Biochemist: The target is a bacterial winged helix-turn-helix transcriptional regulator.

Target sequence: MLDDDPVFKALADPVRRLLLDLLFAQDGRSLGELDAAVNEHTEMTRFGVSKHLRQLENAGLVLTRKRGRTKHHYLNPVPIQQIHQRWIGKYTERAGIASVLLGMKEHLEQSPDEPKRPGHEPKDES

Starting antibody Fv: VH: EVQLVQSGAEVKKPGESLKISCKGSGYNFTINDIGWVRQMPGKGLEWMGLIDPFLNKTEYSPSFQGQVTISADKSITTAYLQWSSLKASDTAMYYCARLEFTLTETSISWGQGTLVTVSS VL: DIVMTQTPLSSPVTLGQPASISCRSSQSLVADDGTNDLSWLQQRPGQPPRLLIYEASNRASGVPDRFSGSGAGTDFTLKISRVEAEDVGVYYCMQTVEEPYTFGGGTKVEIK

Structure prediction before any mutation:
């Protein structure tokens, strides 16, 4: 059994989720670039940003590469994909089914005379 | 436990091709660079280059650019060093190294080495 | 390329006495985050290299505390406080601040 607790603990902080979103938008940023980008949203020291980035790194969600004199940081989505595949996906699938059933019930109660096939629920894209 | 296991010693003639391997285990192979280092008999260490399996990029030391090919196969967690035409001057010990540069640490793990002997 | 100059070439040492190895770089080894990206490697006879010290002064896991590193910028030192028989081998400094990575020429430590 794989231990996913480090990933869940790493994701449980809004600054760390912001850092992942920043890397998703523009991968390969330096600590200085990430520090500047975080401070557009909230006040935080470079030491604070570095501490959060280290926690993401320890959880395997961020990879670091050296290019010349600078370390560049990259989003590693694999641990999130694995948690989705192994566990979270079943709950979102079940929740999606429930939402479809609820929408169908509401539609039929509003317009009982309309000749309609069962509706399609739009899929969430993230 | 991180381990890098290299292929066995090779005895070759000038002009022959060769591909030696470095199999990584005990870590996620795709998340760290694999570098190659040459040590000629009785000499020091020379950096040859590296491959980043995550970005699928190679970098070569200028002295080795065009002289060797560095590659990797992620499906079997293996990096390769390859010559299309060996020279006697390629006789050396070749090491692979796993390079990890985190925010707070540097870690280098070494393979056991592959002795390549090229003689006519 | 950053040239790494290592002295002495050979360091014969009486068992139990200290040894000191110098490494000088042609350029600063200070990375943008302020770290000194200088490592020390030990190569015992017939063995692959082993990381001893990273970032100038941090001991790698499992390295005895008789090994210490110091220095900054372009000048670095490895010290062995009391040389033991198992410390025989060649020691290399290695910079990882810029590719291509480069090594010093090595210092052979041996018991006299």
């Amino acid at each position: 059994m794989l231990d996913d607790d480090p990933v869940f603990k790493a994701l449980a902080d809004p600054v760390r989720r912001l850092l992942l979103d920043l890397l998703f938008a523009q991968d390969g940023r330096s600590l200085g670039e990430l520090d500047a980008a975080v401070n557009e949203h909230t006040e935080m020291t470079r030491f604070g940003v570095s501490k959060h980035l280290r926690q993401l790194e320890n959880a395997g969600l961020v990879l670091t590469r050296k290019r010349g004199r600078t370390k560049h940081h990259y989003l590693n989505p694999v641990p999130i994909q694995q948690i989705h595949q192994r566990w979270i996906g079943k709950y979102t699938e079940r929740a999606g089914i429930a939402s479809v059933l609820l929408g169908m019930k509401e539609h039929l109660e509003q317009s009982p005379d309309e000749p309609k096939r069962p509706g399609h629920e739009p899929k969430d894209e993230s | 436990e991180v381990q890098l296991v290299q292929s066995g010693a090779e005895v070759k003639k000038p002009g022959e091709s060769l591909k030696i391997s470095c199999k990584g285990s005990g870590y996620n192979f795709t998340i760290n660079d694999i570098g190659w280092v040459r040590q000629m008999p009785g000499k020091g260490l020379e950096w040859m280059g590296l491959i980043d399996p995550f970005l699928n990029k190679t970098e070569y030391s200028p002295s080795f650019q065009g002289q060797v090919t560095i590659s990797a196969d992620k499906s079997i967690t293996t990096a390769y060093l390859q010559w299309s035409s060996l020279k006697a001057s390629d006789t050396a010990m070749y090491y692979c190294a796993r390079l990890e540069f985190t925010l707070t640490e540097t870690s280098i793990s070494w393979g056991q080495g592959t002795l390549v002997t090229v003689s006519s | 390329d950053i040239v790494m100059t290592q002295t002495p070439l050979s360091s014969p040492v009486t068992l139990g006495q200290p040894a000191s190895i110098s490494c000088r770089s042609s350029q600063s080894l200070v990375a943008d985050d302020g770290t000194n990206d200088l490592s020390w490697l030990q190569q015992r006879p017939g063995q692959p290299p082993r990381l001893l010290i990273y970032e100038a002064s941090n001991r790698a896991s499992g390295v005895p505390d008789r090994f210490s590193g110091s220095g900054a910028g372009t000048d670095f030192t490895l010290k062995i406080s009391r040389v033991e028989a198992e410390d025989v081998g060649v020691y290399y400094c290695m910079q990882t601040v810029e590719e291509p990575y480069t090594f010093g020429g090595g210092t052979k430590v041996e018991i006299k």

Structural biologist: Every structure and binding outcome here is predicted rather than measured.

Biochemist: Numbering each chain sequentially, what does heavy L55D + light E98Q do?

Structural biologist: Predicted affinity is lower. Heavy L55 originally rests against target Y74, and light E98 forms a salt bridge with target R69. Losing both hydrophobic packing and a charge pair could hurt, but the mutant has no reliable pose to inspect.

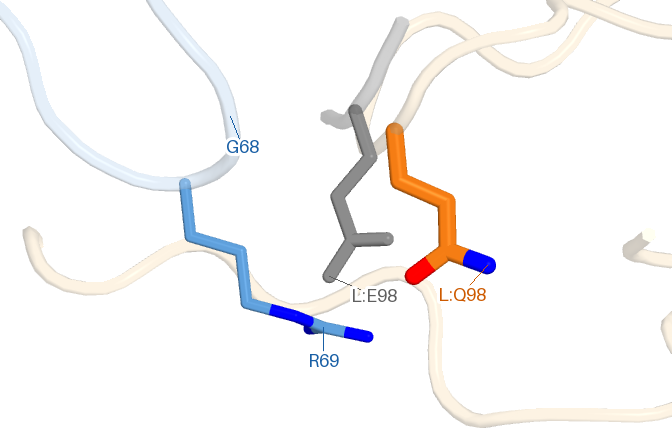
Light E98Q near target G68 and R69, with the old side chain gray, the new orange and target residues blue. The close-ups each come from a single predicted structure, whose polar contacts are dashed; the text follows the consensus of the predictions, so the two can differ.

Biochemist: What about light A31Y + D33W, in CDR-L1?

Structural biologist: That is predicted to destabilize the complex. Light A31 touches target R69, and light D33 pairs with target K71. The aromatics remove a charge and may crowd this loop, although their placement is uncertain.

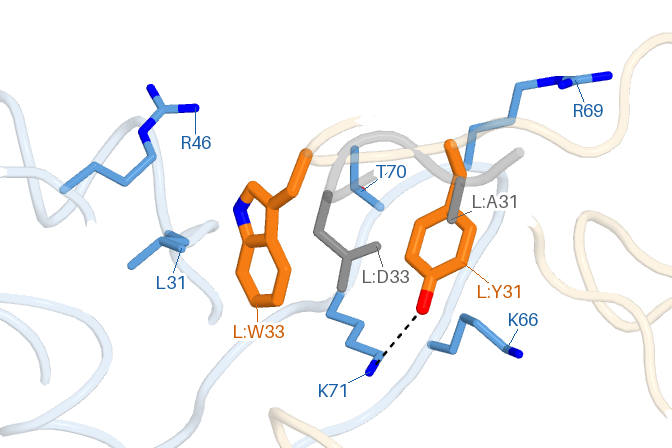
Light A31Y + D33W near target K66, R69, T70 and K71.

Biochemist: And light S28T + D37E?

Structural biologist: It is inferior by the score. Light S28 has a backbone hydrogen bond to target R69, and light D37 a salt bridge to target K66. Glutamate's extra length might spoil that pairing, but no dependable model shows it.

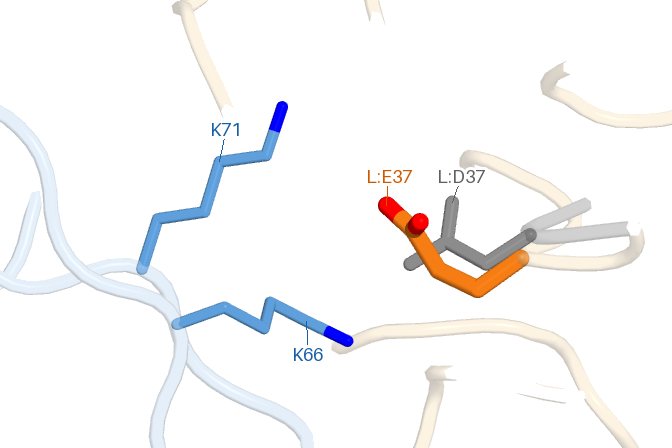
Light D37E beside target K66 and K71.

Biochemist: How does heavy T30Q + light A31K fare?

Structural biologist: Predicted affinity is lower, and the binding mode is unresolved. Heavy T30 only grazes target R65, while light A31 lies against target R69, where a lysine could face charge repulsion.

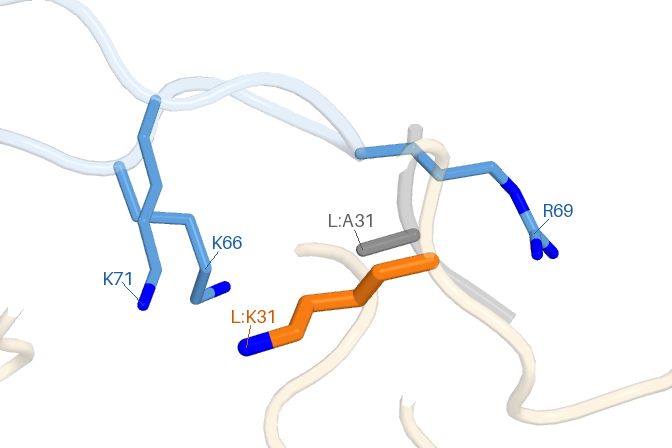
Light A31K with target K66, R69 and K71.

Biochemist: What happens with heavy L103R + light S28R?

Structural biologist: This step is predicted to destabilize the complex, so the start remains the running best. Heavy L103, in CDR-H3, nestles among target L53, R54, E57 and H73, and light S28 bonds to target R69. Both sites already hold positive charge and may resist arginine, though the mutant cannot be placed confidently.

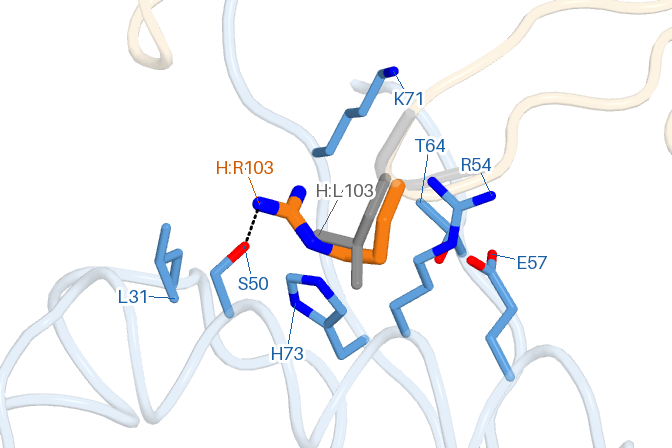
Heavy L103R near target R54, E57, K71 and H73.

Biochemist: And light V30L + V97A?

Structural biologist: Predicted affinity is higher, making this the running best. Light L30 keeps the backbone hydrogen bond to target R69. Light A97, in CDR-L3, still touches that arginine and adds a backbone-to-backbone bond with it, perhaps because a smaller side chain allows a closer approach. Light E98 loses its packing and salt bridge there. Both mutations carry forward.

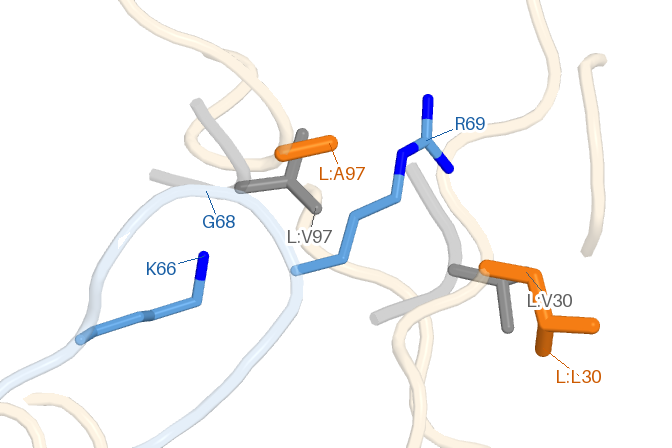
Light V30L + V97A with target K66, G68 and R69.

Biochemist: What does heavy D33I + K57E do on that background?

Structural biologist: It is far superior by the score, and both mutations join the running best. In CDR-H1, heavy I33 trades a salt bridge with target R65 for packing, while heavy D52 still pairs with that charge. In CDR-H2, heavy K57 has no stable partner, whereas glutamate bridges to target R67. The charge reversal plausibly suits this basic strand, but the two contributions cannot be separated.

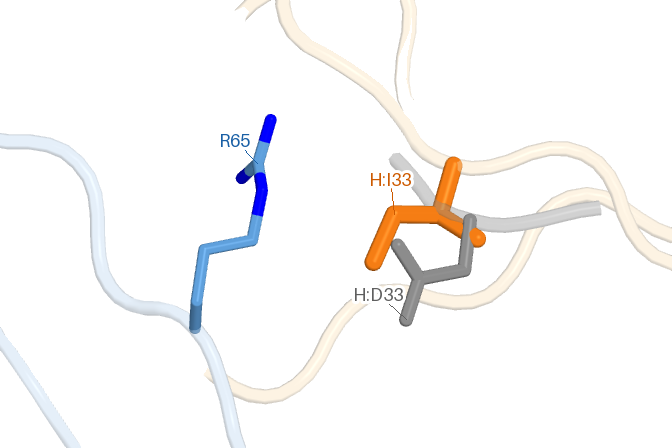
Heavy D33I beside target R65.

Biochemist: How about heavy I33Y + L103Y?

Structural biologist: Predicted affinity is lower than for the running best. Heavy Y33 keeps target R65 and adds packing and a hydrogen bond with target K66. Heavy Y103 retains leucine's partners, reaches target S50, T64 and K71, and hydrogen-bonds to target H73. These richer contacts do not explain the decline.

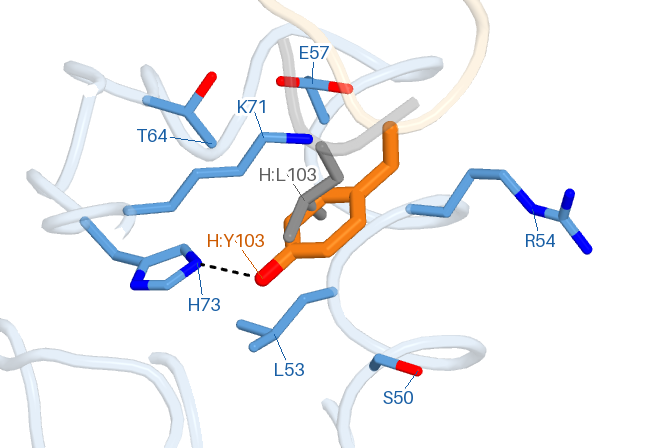
Heavy L103Y among target S50, L53, R54, E57, T64, K71 and H73.

Biochemist: And heavy I33E + F54L?

Structural biologist: That is predicted to destabilize the complex greatly. Heavy E33 stays against target R65 and gains a salt bridge to target R67. However, heavy F54 spans target L63 and Y74, whereas leucine meets target L63 and R65. Light D33 also loses its bridge to target K71. Those losses may outweigh the new charge pair.

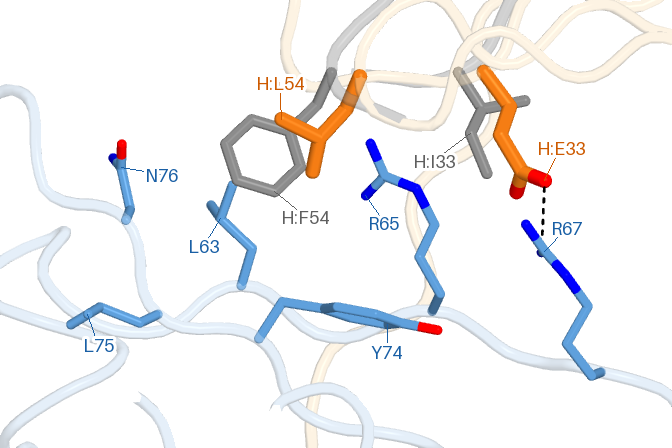
Heavy I33E + F54L near target L63, R65, R67 and Y74.

Biochemist: What comes of heavy N32E + F54Q?

Structural biologist: Predicted affinity is much lower. Heavy position 32 only brushes target R65 either way. Heavy Q54 keeps target L63 but loses Y74, and light D32 stops packing against target T70. This again suggests that the hydrophobic patch prefers an aromatic ring.

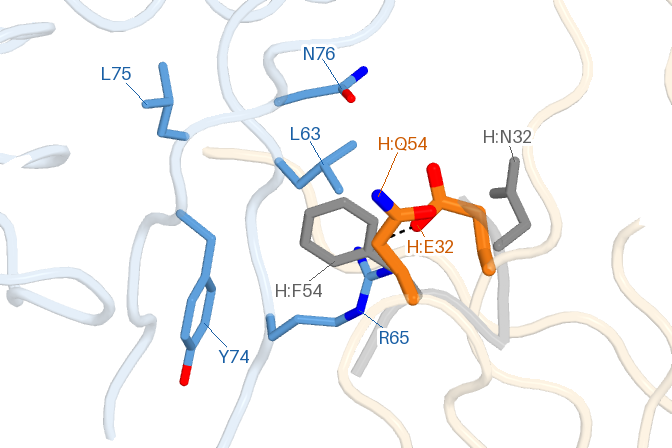
Heavy N32E + F54Q near target L63, R65 and Y74.

Biochemist: What about heavy I33S + light A97F?

Structural biologist: It is far inferior by the score. Serine scarcely reaches target R65, which isoleucine leans on. Light F97 still touches target R69, but the backbone bonds to it from light positions 28, 30 and 97 disappear. The bulky ring may displace the target loop.

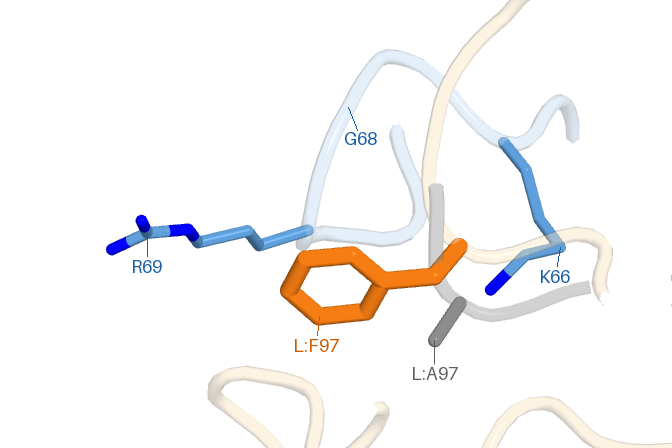
Light A97F beside target K66, G68 and R69.

Biochemist: And heavy E57Y + light A97H?

Structural biologist: Predicted affinity is lower. Tyrosine gives up the salt bridge to target R67 for a glancing contact. With histidine, the same backbone bonds to target R69 vanish as with phenylalanine, again suggesting crowding. Light D32 gains a bridge to target R69 and heavy L55 reaches target R65, apparently without compensating.

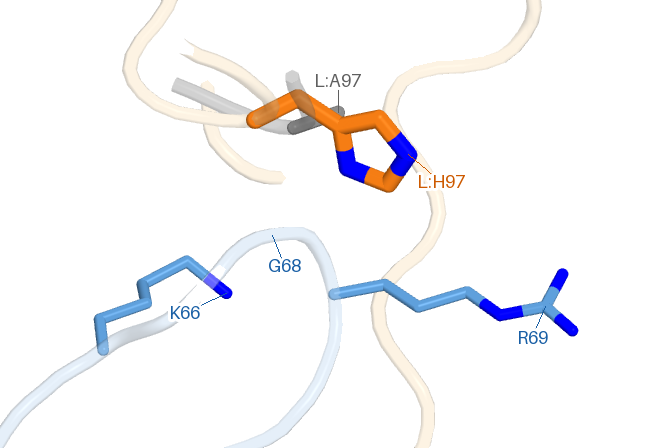
Light A97H beside target K66, G68 and R69.

Biochemist: How does heavy D52T + light A97E fare?

Structural biologist: This step is predicted to destabilize the complex severely. It removes the heavy D52 charge that pairs with target R65 and enlarges light A97 beside target R69. Either could matter, but no trustworthy pose emerges.

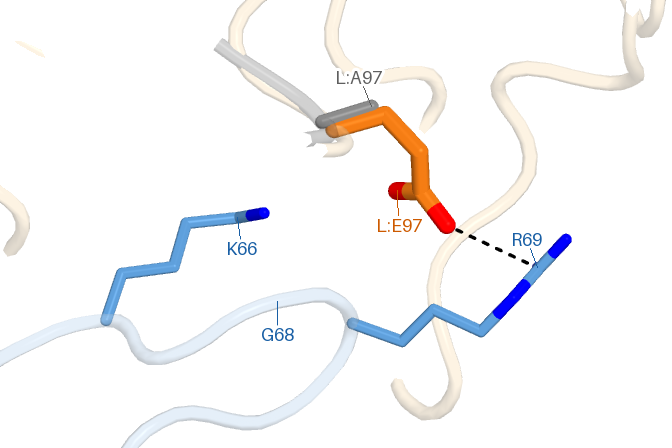
Light A97E beside target K66, G68 and R69.

Biochemist: What happens with heavy F101S + L103K?

Structural biologist: Predicted affinity is far lower. Heavy F101 lies against target K66, while serine merely skims nearby residues. Heavy K103 abandons leucine's packing site and sits near the like charge of target K71. Backbone bonds from heavy T102 and light L30 also disappear, suggesting that hydrophobic CDR-H3 residues help seat the wider interface.

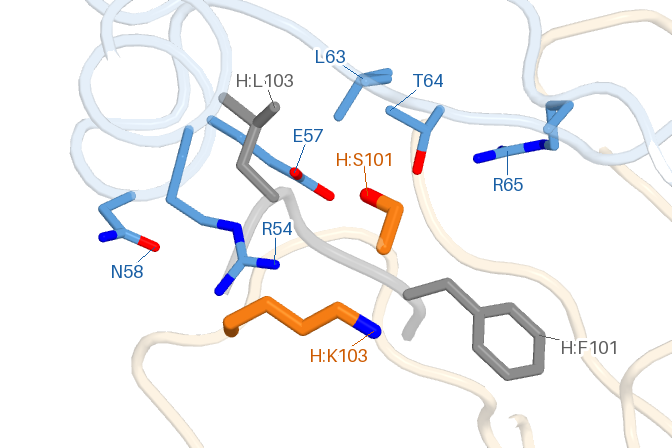
Heavy F101S + L103K near target R54, E57, L63 and R65, with the old binder laid onto the new pose.

Biochemist: And light E55T + E98D?

Structural biologist: Predicted affinity is essentially unchanged, so the running best stays. Light T55 loses a faint contact with target K71. Light E98, which again bridges to target R69 in the running best, becomes an aspartate that only grazes target G68. Heavy L103 gains a backbone bond to target K71, so the lost bridge may be dispensable or offset.

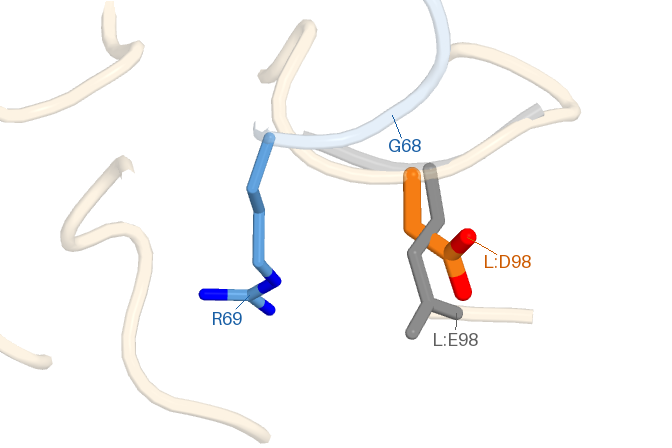
Light E98D near target G68 and R69.

Biochemist: Which design is best overall?

Structural biologist: The one carrying heavy D33I + K57E and light V30L + V97A. Its predicted affinity is far higher than the start's, with moderate confidence in the modelled interface.

Final sequence: VH: EVQLVQSGAEVKKPGESLKISCKGSGYNFTINIIGWVRQMPGKGLEWMGLIDPFLNETEYSPSFQGQVTISADKSITTAYLQWSSLKASDTAMYYCARLEFTLTETSISWGQGTLVTVSS VL: DIVMTQTPLSSPVTLGQPASISCRSSQSLLADDGTNDLSWLQQRPGQPPRLLIYEASNRASGVPDRFSGSGAGTDFTLKISRVEAEDVGVYYCMQTAEEPYTFGGGTKVEIK

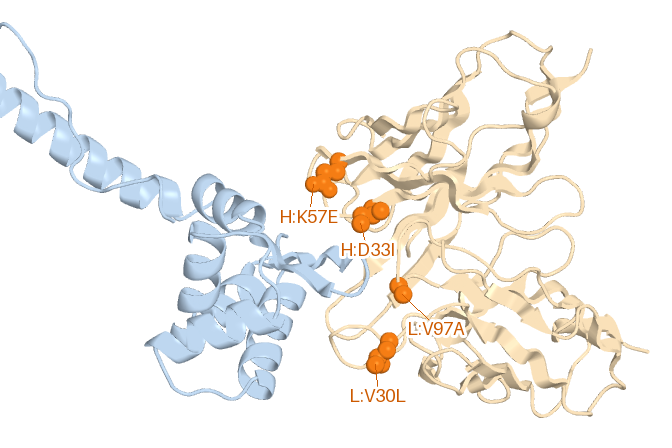
The whole final complex, with the target pale blue, the binder pale orange and side chains that differ from the start as orange spheres.

Biochemist: What does this target want from a binder?

Structural biologist: The predictions favor acidic partners for its basic residues, combined with hydrophobic packing. Because the mutations come in pairs, individual preferences remain inferences. Heavy D52 and E57 meet target R65 and R67, while light D37 and D33 meet target K66 and K71.

For packing, they favor isoleucine at heavy 33 against target R65, phenylalanine at heavy 54 across target L63 and Y74, phenylalanine at heavy 101 against target K66, and leucine at heavy 103 against the target helix. A small residue at light 97 appears to preserve the backbone bonds around target R69.

They disfavor bulk at light 97, positive charge at heavy 103 or beside target R69, and loss of the heavy 54 ring. Larger side chains that simply touch more of the target need not raise predicted affinity.